Nanobody variants against a PIN family toxin

Target, a toxin-antitoxin system toxin from the Patescibacteria group (possibly one domain): MKTRVVFDTNILVSAIAFGGNPKVCLELAHQKQISAFTSKMILLELVRTLHKKFQWPEDEIQNAVHNITTAATVVIPQMKINVITQDPADNIILEAALESRADYIISGDKKHLLPLKTFQHIPIVSATKFLSALD

Starting nanobody: EVQLAESGGGLVEPGGSLRLSCAASGRISFLIEVGWGRQAPGKQRELVATIGFGGLTNYVDSVKGRFTISRDNAKNTVYLQMNSLKPEDTAVYYCNAEVITISGDLVESWGQGTQVTVSS

Predicted complex (target, then binder):
Amino acid sequence: MKTRVVFDTNILVSAIAFGGNPKVCLELAHQKQISAFTSKMILLELVRTLHKKFQWPEDEIQNAVHNITTAATVVIPQMKINVITQDPADNIILEAALESRADYIISGDKKHLLPLKTFQHIPIVSATKFLSALD
Amino acid sequence: EVQLAESGGGLVEPGGSLRLSCAASGRISFLIEVGWGRQAPGKQRELVATIGFGGLTNYVDSVKGRFTISRDNAKNTVYLQMNSLKPEDTAVYYCNAEVITISGDLVESWGQGTQVTVSS
């Protein structure tokens, strides 16, 4: 059984734009070594970030979405979660993780997601910690 | 920003077949869910078939077993194969899409429609 994961938006941005351990995690999903899941709301947040914050050209945004949707399965969460009121984007990650029955949430969010340590028995870990756990 | 272009409508005898096509174009980042609705004269528009990015399909009961939806993600195109057509299937058929645009908008678009007439 392959390990099932959800990446937060910042991990996806890091994997695409900067590299490092987030990129290693995404490559494991491309190679089918792990099962990655995402959602329309995560993809929407990714597009908004690349467009508004980083001002990427249209073709680079399209390539990024193609990269992610080739590596990950797109799920449609049936339930809305309002556990984290300070940052609605974090609830979107939790929704995708529940829908996909994720084994891990991979996050760089030191303020909200990582301090939770788990959500409904799903560990929330950094890319570095995730890769260490696979060894 | 998003345009949907339908084709393939026409006049057909009962029991006949038609294949509808819809090409999506414009400033599209991701084509999430696509489908077909129809509207008969004097009736409300009803969504008859949908297909998600991963290929998951849904149909209304009145067309199950007769209609088949498919999509070509590389061409941003959706198809509706309509077999065993009945006079009750006579309607304007509209392409429908849920889209993430390049600018980060989540939008629902409808096409202009194509007439399907099943003569009795």

The site is mostly helical, and numbering is sequential along each chain. Target Leu43, Leu44, Val47, Ile61 and Val65 offer hydrophobic surface, while Lys40, Arg48 and Glu58 supply charges. The nanobody engages it chiefly through CDR1 and CDR3. All structures and effects here are predictions, with no binding measurements behind them. Each mutant is compared with the template, the best design so far.

1. R27I+I102M ranks far worse. In the template, CDR1 Arg27 forms a salt bridge with target Glu58, and CDR3 Ile102 packs against target Glu58, Ile61 and Gln62. The mutant, which has no reliable pose, gives up a charge and swaps a branched side chain for a flexible one. Either could be responsible.

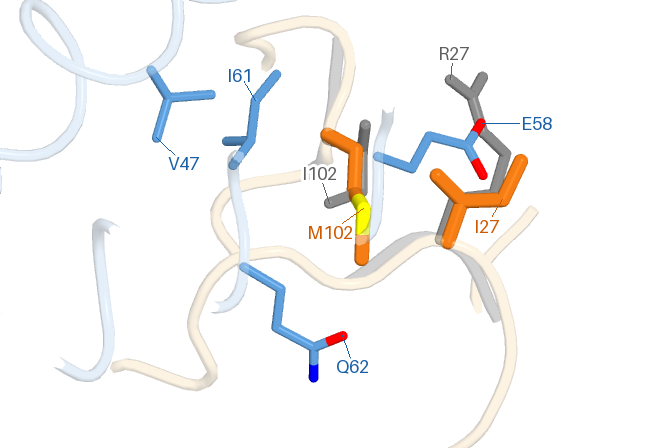
R27I and I102M near target Val47, Glu58, Ile61 and Gln62, with old side chains gray, new ones orange and target residues blue. These views use one predicted model apiece and draw its polar contacts as dashes; some don't hold up in repeat predictions, and the text doesn't count them.

2. With F53I+G104L, the modelled interface deteriorates sharply. CDR2 Phe53 rests on target Thr69, and the backbone of CDR3 Gly104 hydrogen-bonds to target Arg48. The mutant cannot be placed with confidence. A leucine may crowd that close backbone approach, though losing the aromatic ring could also matter.

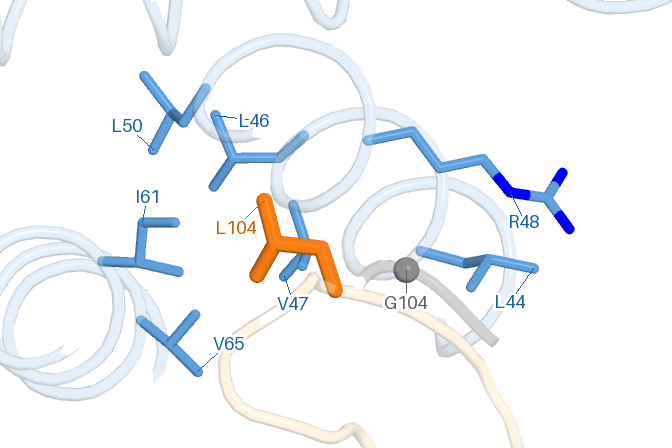
G104L laid onto the template pose, among target Leu44, Val47, Arg48 and their neighbours.

3. F30N+I102A is far inferior by the score. CDR1 Phe30 normally covers target Leu43, Val65 and Thr69. Asparagine is small and polar for that patch, and alanine lacks the reach of Ile102. Two hydrophobic contacts are probably eroded together, and no dependable pose emerges.

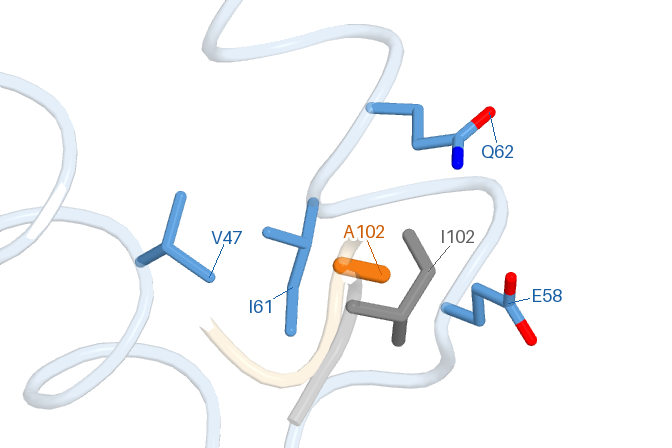
I102A beside target Val47, Glu58, Ile61 and Gln62.

4. F30Y+E98D is predicted to be very harmful, leaving the placement uncertain. Tyrosine adds a hydroxyl to a ring lying on mostly nonpolar surface. Aspartate shortens CDR3 Glu98, the salt-bridge partner of target Lys40. Both look conservative, and this pair cannot separate their effects.

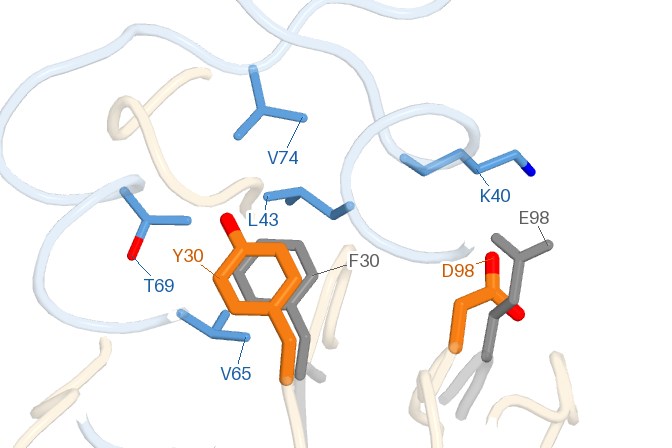
F30Y and E98D with target Lys40, Leu43, Val65, Thr69 and Val74.

5. I28Q+I32V, both in CDR1, ranks worse. The backbone hydrogen bond from Ile28 to target Gln62 gives way to a glancing contact between Gln28 and target Glu58. Binder residue 32 moves from target Lys40 to Leu44. As the pose shifts, binder Ser29 leaves target Val47, and binder Phe30 trades target Leu43 and Thr69 for Val47, Ile61 and Gln62. The new arrangement apparently fails to repay what is lost.

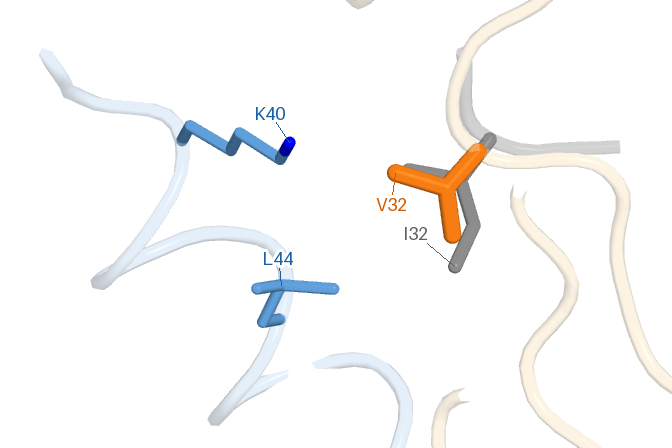
I32V near target Lys40 and Leu44, with the old binder laid onto the new pose.

6. I102R alone makes the modelled interface deteriorate severely. Arginine might seem a natural partner for target Glu58, but no credible pose results. Binder Ile102 also lies against target Ile61 and Gln62, so the spot seems to need compact hydrophobic packing more than a complementary charge.

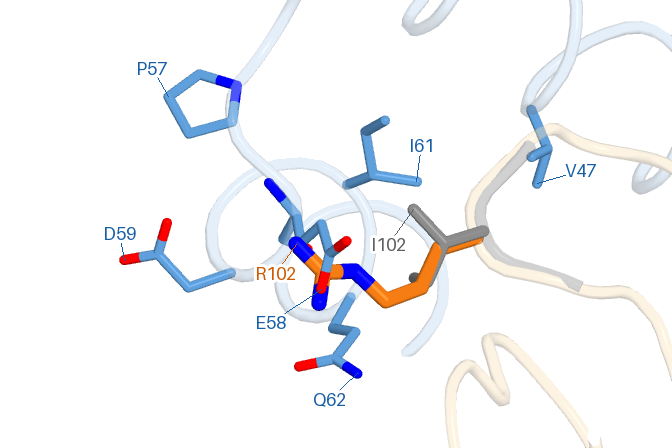
I102R laid onto the template pose, near target Val47, Glu58, Ile61 and Gln62.

7. E98D by itself ranks far worse and yields no trustworthy pose. The charge is preserved, but the side chain is one methylene shorter, presumably too short to hold the salt bridge with target Lys40. This change could account for mutant 4, so the effect of binder Tyr30 remains unknown.

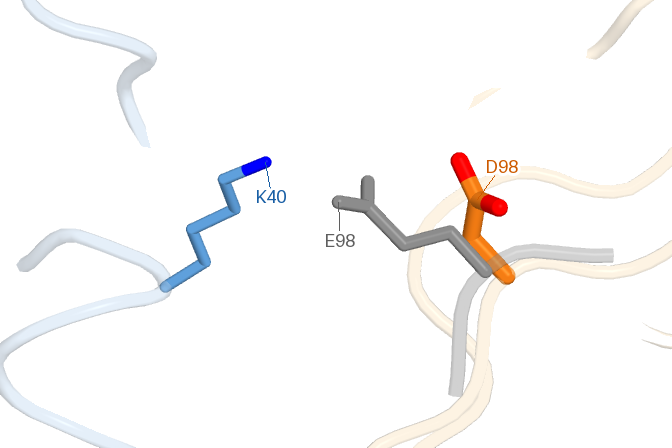
E98D next to target Lys40.

8. I32L+D105Y is predicted to be harmless, ranking about level with the template. Binder Leu32 packs on target Lys40 as isoleucine does, and CDR3 residue 105 only grazes target Leu44, whether aspartate or tyrosine. The similar contacts fit the similar result, and neither change is kept.

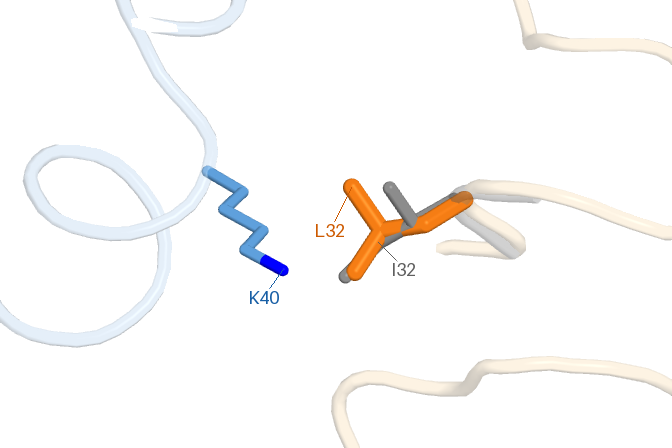
I32L against target Lys40.

9. G104D is much inferior by the score. An acid near target Arg48 looks attractive, yet the template's hydrogen bond there comes from the backbone, and the mutant has no convincing pose. Together with mutant 2, this suggests that the loop needs glycine's small size or conformational freedom.

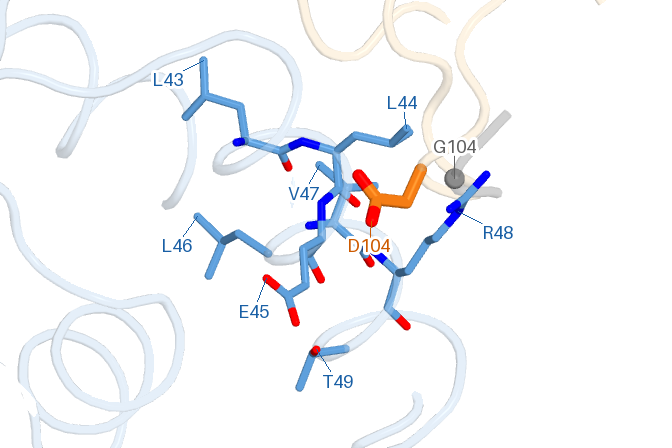
G104D laid onto the template pose, beside target residues Leu43 through Thr49.

10. V34F+I102A ranks worse. CDR1 residue 34 makes no lasting target contact in either form. Binder Ala102 still touches target Glu58 but loses Ile61 and Gln62, a plausible cause, although Phe34 could act indirectly. A pose survives here, hinting that Asn30 contributes to the larger drop in mutant 3.

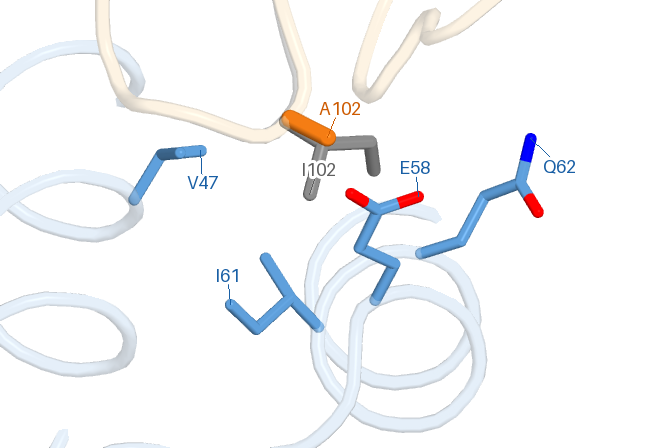
I102A with target Val47, Glu58, Ile61 and Gln62.

11. G52S+S103R is superior by the score. CDR2 residue 52 has no steady target contact before or after, and CDR3 Arg103 packs on target His51 just as serine does. The longer side chain may cover more of the imidazole ring, or Ser52 may steady its loop, but the contacts do not settle it. Both changes enter the template.

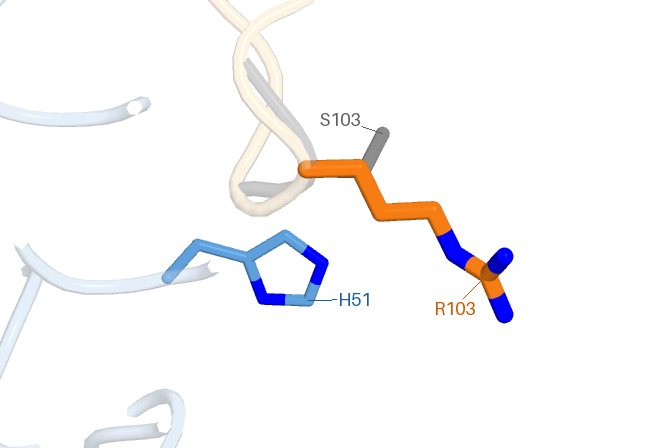
S103R beside target His51.

12. I100M+R103W ranks far worse than the new template, with no secure placement. CDR3 Ile100 sits on target Leu43, Leu44 and Val47, where a flexible methionine may fit less snugly. Tryptophan also replaces the binder's arginine at target His51 with a bulky, rigid ring, so the cause is ambiguous.

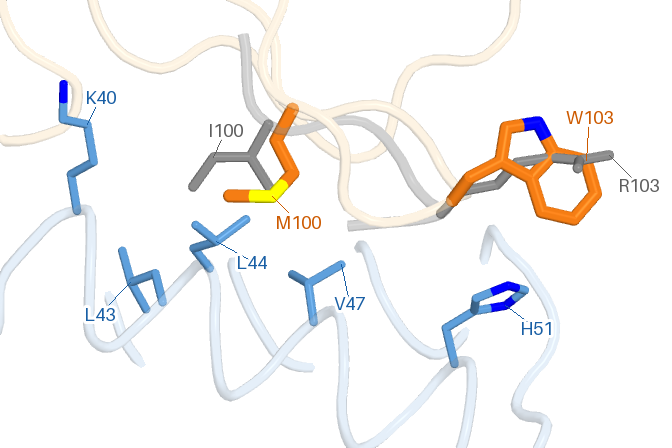
I100M and R103W with target Lys40, Leu43, Leu44, Val47 and His51.

13. S29N+I100M is predicted to be strongly harmful, and the pose is again unresolved. CDR1 Ser29 lies against target Val47, a nonpolar neighbour for a larger amide. Methionine at binder position 100 is shared with mutant 12 and is therefore suspect, but it is never tested alone.

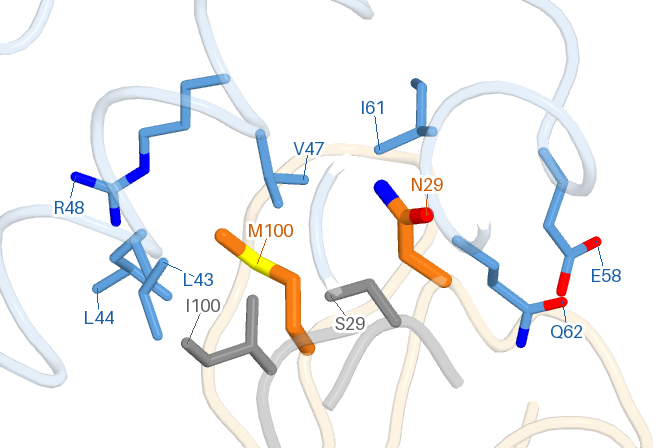
S29N and I100M near target Leu43, Leu44, Val47 and surrounding residues.

14. With F30L, the modelled interface improves. Binder Leu30 keeps phenylalanine's contacts with target Val65 and Thr69 while giving up Leu43. The position evidently needs no aromatic ring, and a smaller hydrophobe may settle more easily against the helix, though the contacts alone do not explain the gain. Leu30 joins the template.

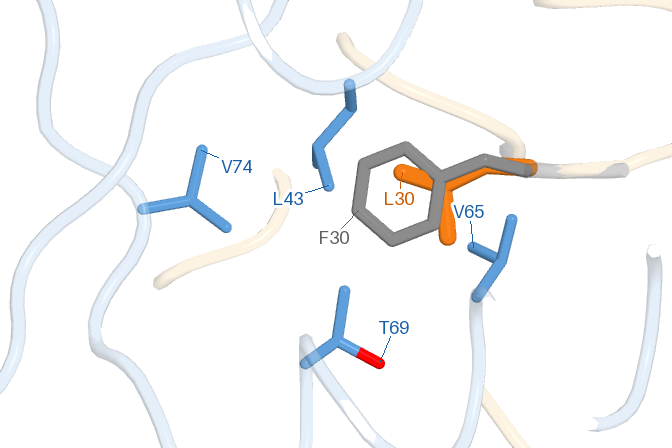
F30L with target Leu43, Val65, Thr69 and Val74.

15. S29A+E108N ranks far better. In the current template, binder Ser29 only brushes target Val47, Ile61 and Val65, whereas Ala29 packs on Val47. Removing a hydroxyl probably suits this hydrophobic surface. CDR3 residue 108 makes no consistent target contact either way, but losing its charge may contribute, so the gain belongs to the pair. Both are kept.

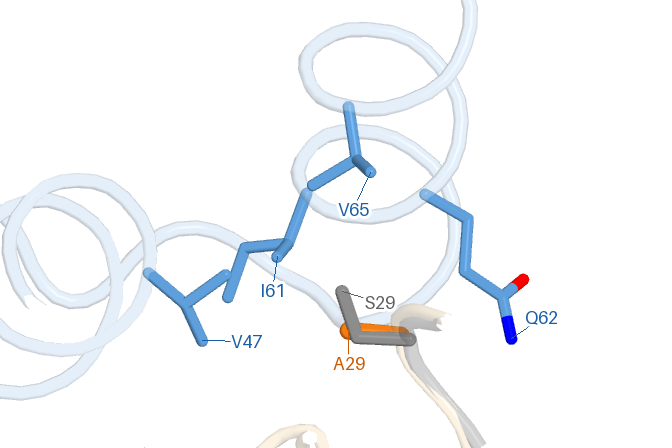
S29A among target Val47, Ile61, Gln62 and Val65.

Mutant 15 is the best design overall. It carries S29A+F30L+G52S+S103R+E108N, ranks far better than the start and has a confidently predicted interface.

Final nanobody: EVQLAESGGGLVEPGGSLRLSCAASGRIALLIEVGWGRQAPGKQRELVATISFGGLTNYVDSVKGRFTISRDNAKNTVYLQMNSLKPEDTAVYYCNAEVITIRGDLVNSWGQGTQVTVSS

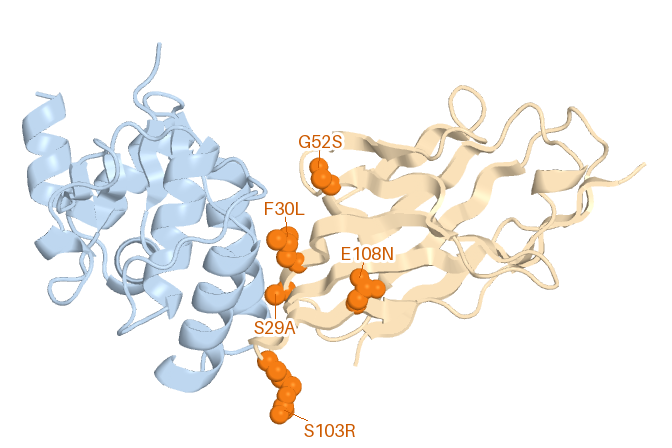
The final complex, with the target pale blue, the binder pale orange and side chains that differ from the start as orange spheres.

For this target, the predictions favor compact aliphatic side chains on the hydrophobic helical surface. Binder Ile100 covers target Leu43, Leu44 and Val47, and binder Ile102 meets target Glu58, Ile61 and Gln62. In CDR1, Ala29 suits target Val47, and Leu30 is preferred to phenylalanine at target Val65 and Thr69. Binder Ile32, Phe53 and Leu106 complete the packing, with leucine apparently tolerated at 32.

Around that core, the predictions favor a full-length glutamate at binder position 98 for target Lys40 and glycine at 104 for the backbone bond to target Arg48. The best design also has binder Arg103 on target His51, and retains the Arg27 salt bridge to target Glu58 and the Ile28 backbone bond to target Gln62.

The clearest changes to avoid are E98D, I102R and G104D, each predicted to be very harmful alone despite a seemingly suitable charge nearby on the target. Methionine at binder position 100 or 102, alanine at 102 and asparagine at 29 or 30 also look unfavorable, though that evidence comes only from paired changes.